The target is a YozE SAM-like domain-containing protein from Chloroflexota, and the sequence used here may be a single domain of it. The site is a surface of helices and adjoining loops that mixes charged, polar and nonpolar side chains. The binder is a nanobody (VHH), numbered sequentially along its chain rather than by an antibody scheme. Nothing here is measured experimentally: all structures and effects on binding are computed.

Target sequence: MTERADSIMQQTFYQWLTSQTDREDVVGDFAATMQQFEEPQATRKKANAHMKWATWLVDKNATVDVIRAFNLAWREYQMNAELA

Starting binder sequence: AVQLQASGGGFVQPGGSLRLSCAASGFTGLILVVGWFRQAPGKEREFVSAISWVRNRTYYADSVKGRFTISRDNSKNTVYLQMNSLRAEDTATYYCAAAQLPTDPVSSPSAYSYWGQGTQVTVSS

This is the structural model for those sequences.
């Protein structure tokens, strides 16, 4: 039996998102925005990561358009993680 | 609250230069686009220039292309407008504005959620 280390398999939302900056849609625009910031430490753990991201964005005075973009990106992140 | 401060206006002869600054204070948010607009007395506010981080793009009104240059300080929340070869028709109050993820064109005032106080530019022959 082979032992598996899977810490490098699972991208955080930030890691996945910052690979999306070349997209010419709202997710790509959001990705380019987030690339300007360091990954928030609270979001590196998978427990409640979506809520922690939402809280971080509200603290940054995100507009409703930014929150909408975040939720679209999060949905894609989850689907990407399921297929990987 | 987010406030934008435009500065660097002044009095200059035709052919002269000025450099405007737009600095953010109280800012903790997600600004992606900064635009410059100008308004002369009795006229509508018109687009001058914008810079977008999202697409690494700069935008200019046709009337200022080749004369004005917009740039950003990488280490600060400050945007500059270098205005060269100034003309009498450039006389106006200049306003800077900011947006997070605008859905309207960057040349439209409606794209911007935050507006600064203006700085006066006067070009007199």
């Amino acid at each position: 039996m082979t032992e598996r280390a899977d810490s490098i398999m699972q991208q955080t939302f930030y890691q996945w998102l910052t690979s999306q900056t070349d997209r010419e849609d709202v997710v790509g625009d959001f990705a380019a925005t987030m690339q300007q910031f360091e990954e928030p430490q609270a979001t590196r753990k998978k427990a409640n990561a979506h809520m922690k991201w939402a809280t971080w964005l509200v603290d940054k005075n995100a507009t409703v358009d930014v929150i909408r973009a975040f939720n679209l990106a999060w949905r894609e992140y989850q689907m990407n993680a399921e297929l990987a | 609250a987010v406030q934008l401060q435009a500065s660097g206006g002044g009095f200059v002869q035709p052919g002269g230069s000025l450099r405007l600054s737009c600095a953010a204070s109280g800012f903790t948010g997600l600004i992606l686009v900064v635009g410059w607009f100008r308004q002369a007395p009795g006229k509508e506010r018109e687009f001058v220039s914008a810079i977008s981080w999202v697409r690494n793009r700069t935008y200019y009104a046709d009337s200022v292309k080749g004369r004005f240059t917009i740039s950003r300080d990488n280490s600060k929340n400050t945007v500059y407008l270098q205005m060269n070869s100034l003309r009498a028709e450039d006389t106006a109050t200049y306003y800077c504005a900011a947006a997070q993820l605008p859905t309207d064109p960057v040349s439209s005032p409606s794209a911007y959620s935050y507006w600064g106080q203006g700085t006066q530019v006067t070009v007199s022959s």

In the starting complex, CDR1 sets L30 against target F37, K60 and A62, and L32 against target T33. In CDR2, R55 forms a salt bridge with target D29 and a hydrogen bond to the backbone of target R23. In CDR3, Q100 hydrogen-bonds to the target loop at N61 and T63, with L101 and T103 packing nearby. Each candidate is made from, and compared with, the parent sequence, meaning the best design so far.

The binder bearing R55E and L101V is predicted to stick to the target less well than the parent sequence. R55E puts a carboxylate where arginine paired with target D29, and L101V shortens a side chain that lay against target D29 and V66. Charge repulsion and lost packing are both plausible, but the candidate cannot be placed reliably on the target and the two effects are not separable.

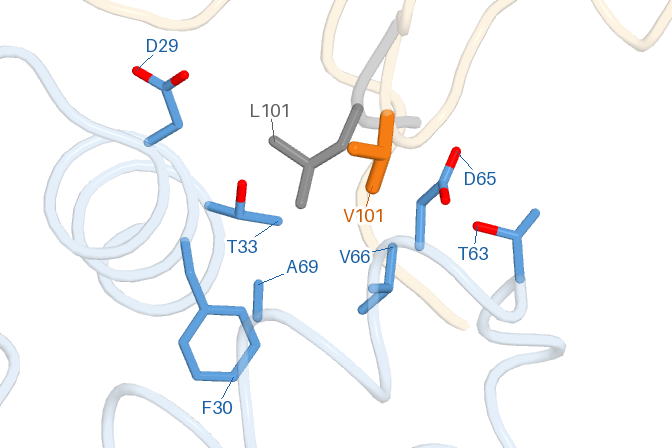
Binder L101V near target D29, F30 and V66, with the candidate laid onto the parent's pose (old side chain gray, new side chain orange, target residues blue). Only one of the repeated predictions is pictured each time, with dashes for its possible hydrogen bonds; the discussion ignores those that don't recur across predictions.

With L30G and L32P, predicted engagement with the target likely fades. These CDR1 leucines cover target F37, K60, A62 and T33 in the parent, whereas the candidate has no well-defined binding mode. Glycine offers no side chain for packing and proline restricts the backbone, so the loop may lose both nonpolar surface and shape.

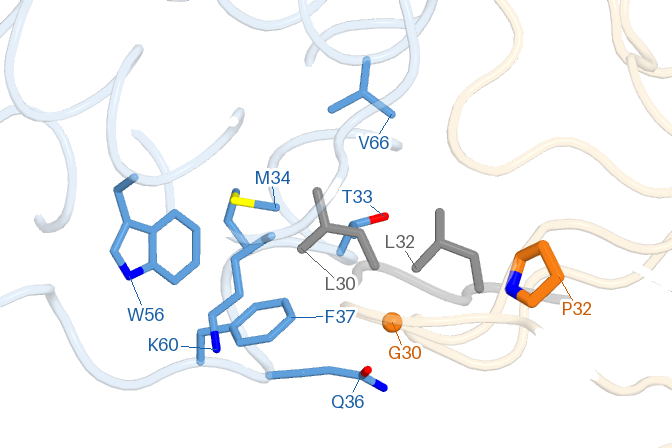
Binder L30G and L32P with target T33, F37 and K60.

The T28E substitution is computed to be roughly neutral for binding. In CDR1, T28 only grazes target K60 and N61, while glutamate packs against K60 and forms a salt bridge with it. An ion pair at the edge of an interface may do little more than repay the cost of displacing water. The substitution is not retained.

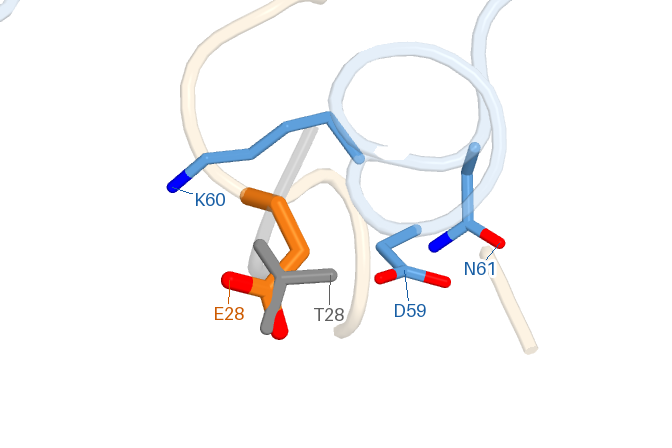
Binder T28E beside target D59, K60 and N61.

The Q100L candidate is expected to hold the target more weakly than the parent sequence. The CDR3 glutamine hydrogen-bonds to the backbone of target N61 and T63 and to the T63 side chain, while resting on A62, T63 and V66. Leucine has similar bulk but no amide, and it yields no dependable complex. This suggests that the target loop needs a hydrogen-bonding partner as well as packing.

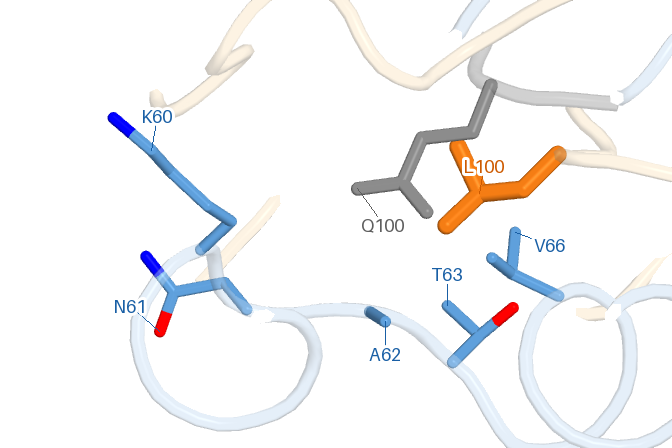
Binder Q100L at target N61, A62, T63 and V66.

The V54R variant's modelled engagement likely intensifies. Valine at this CDR2 position only skims target D29, A32 and T33. Arginine reaches the backbone of target T21, R23 and G28, packs along G28, D29 and A32, and forms a salt bridge with D29. Binder R55 gives up its bonds to target R23 and D29 and pairs with D22 instead. A long cationic donor appears well suited to this patch of carboxylates and backbone carbonyls, and V54R enters the parent sequence.

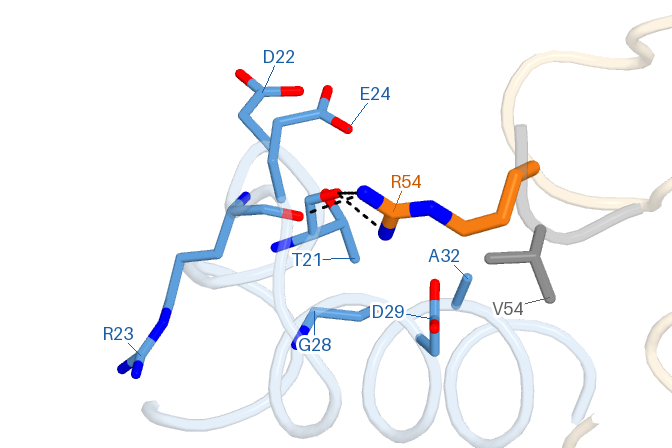
Binder V54R among target T21, R23, G28, D29 and A32.

Together, L30N and L32Q are predicted to hurt binding severely. In the parent, binder L30 lies against target T33, F37, K60 and A62, and binder L32 against target D29. No credible complex emerges with the two amides. Polar groups are costly to bury against a surface such as the F37 ring, which may account for the loss, although neither substitution is tested alone.

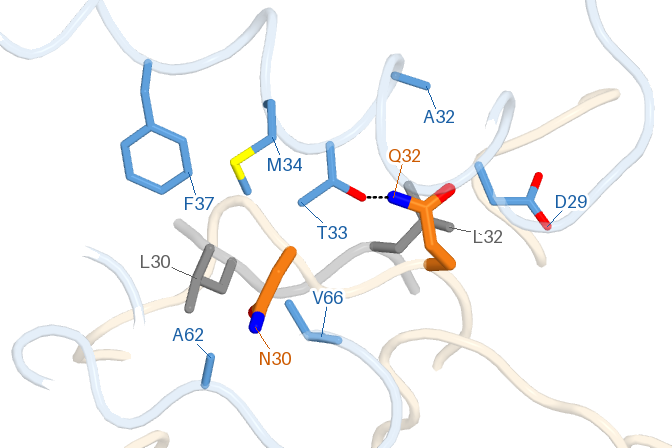
Binder L30N and L32Q with target D29, T33, F37 and A62.

The binder carrying R54N and Y114L is modelled as adhering less well than the parent sequence. Asparagine lacks the charge and reach with which R54 engages target D29 and the nearby backbone. Y114, in CDR3, has only marginal contact with target N61 and T63. Position 54 thus has more to lose, but the candidate's placement is uncertain and an effect of Y114L cannot be excluded.

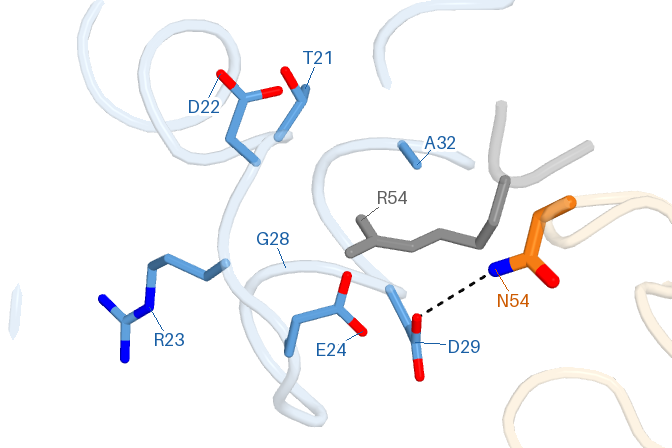
Binder R54N near target T21, R23, G28 and D29.

For W53L combined with R54V, computed engagement likely remains steady. In CDR2, leucine loses the hydrogen bond and packing that W53 makes with target Q36, and V54 keeps only a contact with target A32. Meanwhile, binder R55 exchanges its salt bridge with target D22 for backbone hydrogen bonds to T21 and R23, and binder L32 gains packing against target T33. This rearrangement may offset the losses. The parent sequence keeps W53 and R54.

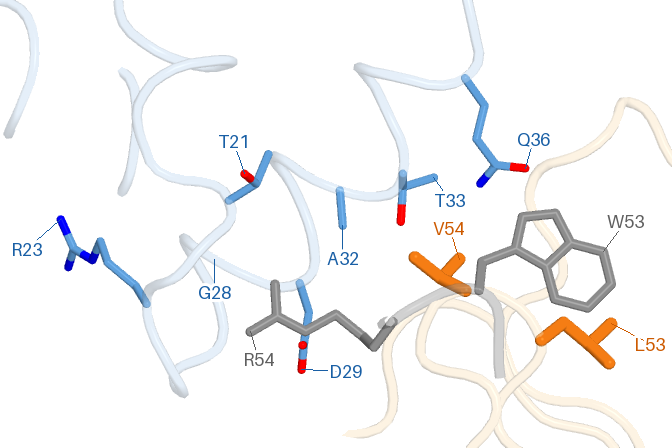
Binder R54V and W53L with target D29, A32, T33 and Q36.

Pairing W53L with Q100D is expected to impair binding greatly, and no reliable bound structure is obtained. The tryptophan that meets target Q36 is again removed, and aspartate, shorter than glutamine and negatively charged, cannot donate side-chain hydrogen bonds to the target loop at N61 and T63. Because W53L is tolerated in the preceding candidate, Q100D is the likelier cause, though it is not isolated.

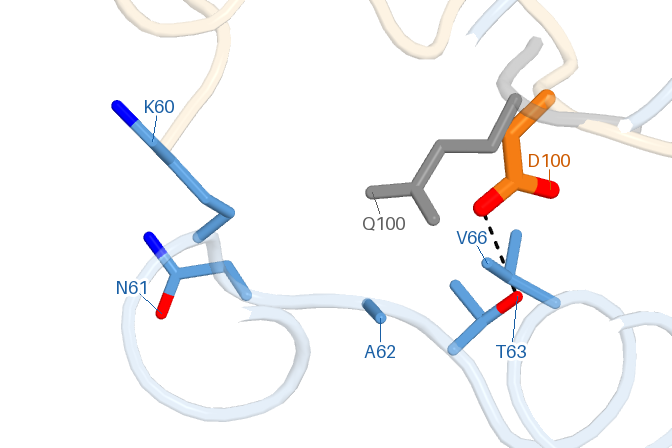
Binder Q100D at target N61, A62, T63 and V66.

The binder bearing T28W and G29D is predicted to stick better than the parent sequence. In CDR1, G29 only brushes target T33, Q36 and F37, whereas the new aspartate packs against F37 and K60 and forms a salt bridge with K60. Binder T28 has little contact with the target, and W28 none that persists. Elsewhere, binder R55 gains a hydrogen bond to the target T21 backbone, and R54 stops packing against target D29. Charge pairing combined with new packing is a reasonable explanation, although the tryptophan could act indirectly. Both substitutions are carried forward.

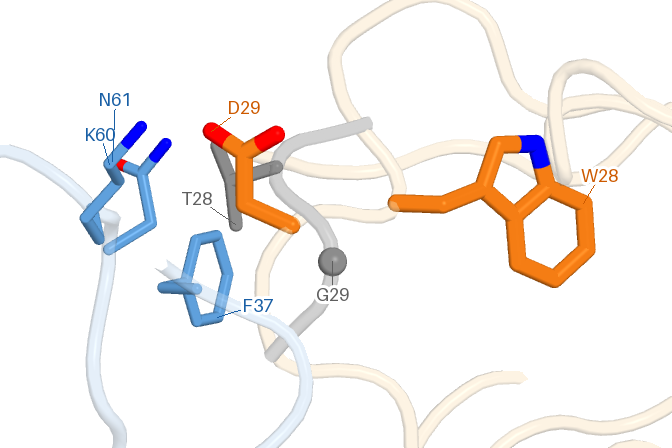
Binder G29D and T28W beside target F37, K60 and N61.

With R54V alone, modelled engagement likely weakens. Valine still touches target A32 but forfeits the salt bridge with target D29 and the backbone hydrogen bonds to T21 and R23. Binder R55 takes over target D29 at the expense of its salt bridges with D22 and E24. Two arginines seem to serve this acidic patch better than one, though the neutral result alongside W53L suggests that the advantage depends on the surrounding sequence.

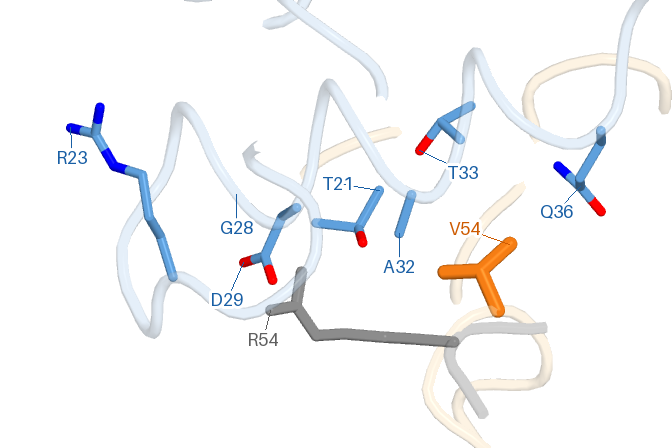
Binder R54V near target T21, R23, D29 and A32.

The combination of R54V and Q100R is computed to hurt binding badly, leaving no trustworthy model of the complex. It removes the arginine paired with target D29 and also the glutamine bonded to target N61 and T63. The loss exceeds that for R54V alone in the same parent, which implicates Q100R. Arginine can donate hydrogen bonds, but it is probably too long for this loop and brings positive charge near target K60.

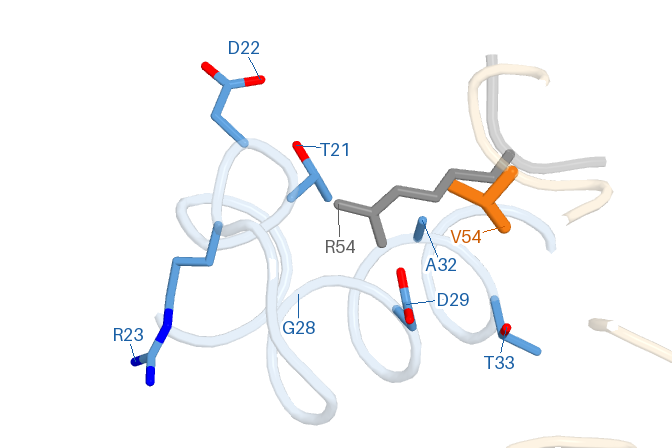
Binder R54V with target T21, D22, R23 and D29.

The L32W candidate is expected to bind less well than the parent sequence. Tryptophan at this CDR1 position packs against target D29 as leucine does, gaining no new partner. Binder R54 loses its hold on the target R23 backbone and on G28, while R55 shifts from target D22 to R23 and D29. The large ring may disturb the arrangement of the CDR2 arginines.

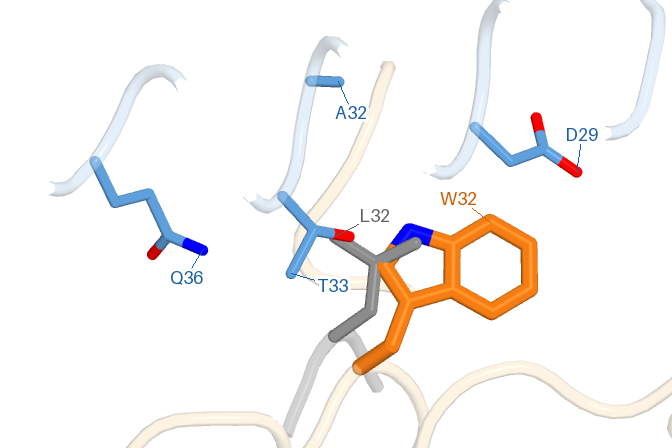
Binder L32W against target D29, A32, T33 and Q36.

With S52N and A99V, predicted engagement likely strengthens. Neither S52 in CDR2 nor A99 in CDR3 contacts the target consistently; after substitution, N52 just reaches target D29 and V99 still makes no lasting contact. The larger changes lie elsewhere. Binder D29 gains a backbone hydrogen bond with target Q36, and binder R54 leaves target T21, R23 and G28 to pack against Q36, while R55 picks up the R23 backbone. Direct contacts do not explain the gain, which may reflect altered loop conformations. Both substitutions join the parent sequence.

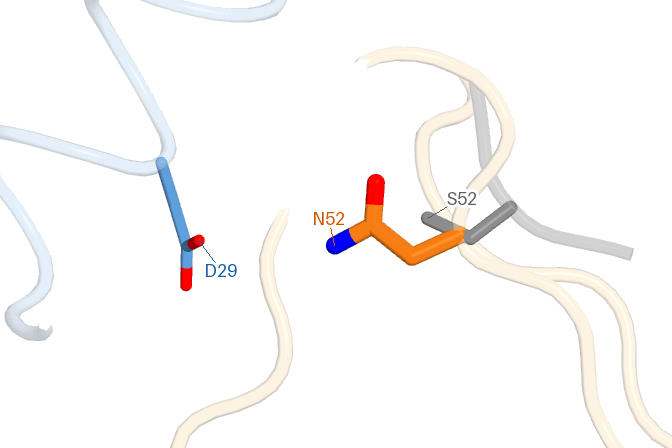
Binder S52N near target D29.

Together, L32A and S110E are modelled as helping binding. The alanine gives up leucine's packing against target D29 and only lightly touches T33, and position 110, in CDR3, has no stable target contact before or after. Binder R54 gains packing against target T33, while binder D29 loses its backbone hydrogen bond with Q36. A small residue at position 32 may leave more room for CDR2, consistent with the result for tryptophan, but a contribution from S110E remains possible. Both are retained.

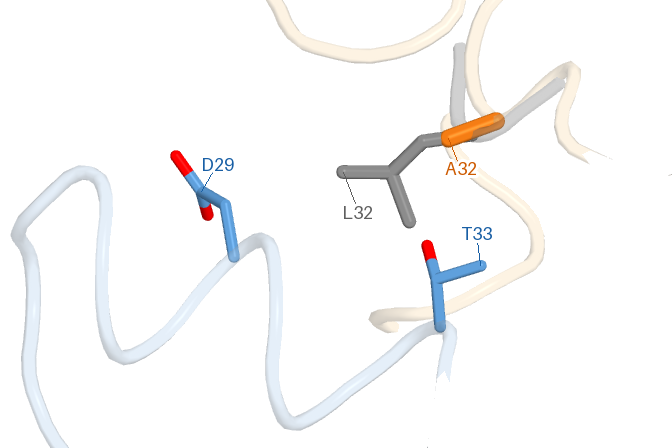
Binder L32A beside target D29 and T33.

The binder bearing L30N and R54K is predicted to stick far less well than the parent sequence. In the parent, L30 rests on target F37, K60 and A62, and R54 lies along target A32 and T33 and hydrogen-bonds to Q36. The candidate finds no convincing position on the target. Asparagine makes a nonpolar contact polar, and lysine keeps the charge but lacks arginine's flat guanidinium group. Either could matter, although both candidates containing L30N show large predicted losses.

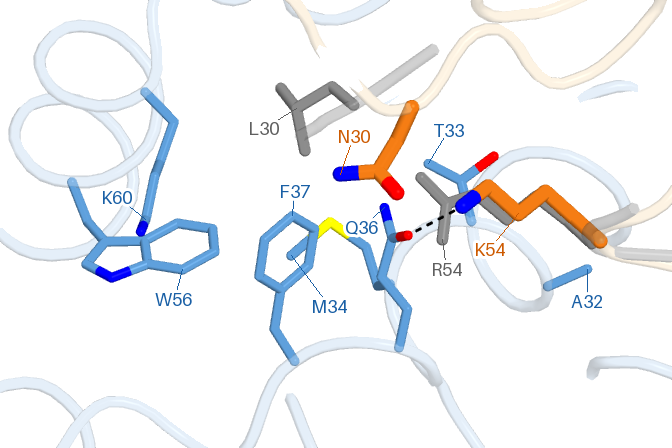
Binder L30N and R54K with target A32, T33, Q36, F37 and K60.

The best design overall carries T28W, G29D, L32A, S52N, V54R, A99V and S110E. It is predicted to bind far better than the starting design, and its interface is modelled with confidence.

Final binder sequence: AVQLQASGGGFVQPGGSLRLSCAASGFWDLIAVVGWFRQAPGKEREFVSAINWRRNRTYYADSVKGRFTISRDNSKNTVYLQMNSLRAEDTATYYCAAVQLPTDPVSSPEAYSYWGQGTQVTVSS

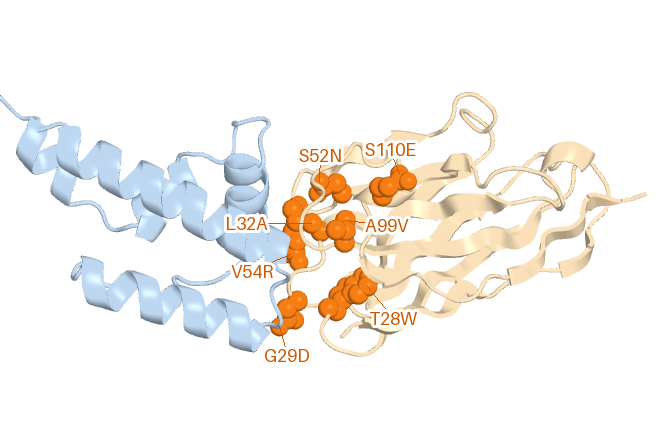
The whole final complex, with the target in pale blue, the binder in pale orange and side chains that differ from the start as orange spheres.

The predictions favor a binder that matches three neighboring regions of this target. Around target F37, K60 and A62, they favor a nonpolar leucine at binder position 30 next to an aspartate at 29, introduced with W28, that both packs and pairs with K60. Binder F27 adds packing against target N61. At the target loop from N61 to T63, they favor the neutral amide of binder Q100, flanked by L101 on target V26, F30 and V66 and by T103 on target D65. Along the acidic stretch and adjoining helix, they favor arginines in CDR2. In the best design, R55 pairs with target D29 and bonds to the backbone of T21, R23 and G28, R57 pairs with target E24, and R54 spans target A32, T33 and Q36. A small side chain appears to suit binder position 32.

Single substitutions argue against leucine at binder position 100, tryptophan at 32 and, in most contexts tested, valine at 54. Combined substitutions argue less directly against a charged residue at 100, glycine or asparagine at 30, and an acid at 55. An added salt bridge at the rim does not by itself assure better predicted binding, whereas substitutions with little direct contact can improve it, possibly by repositioning the residues that carry the interface.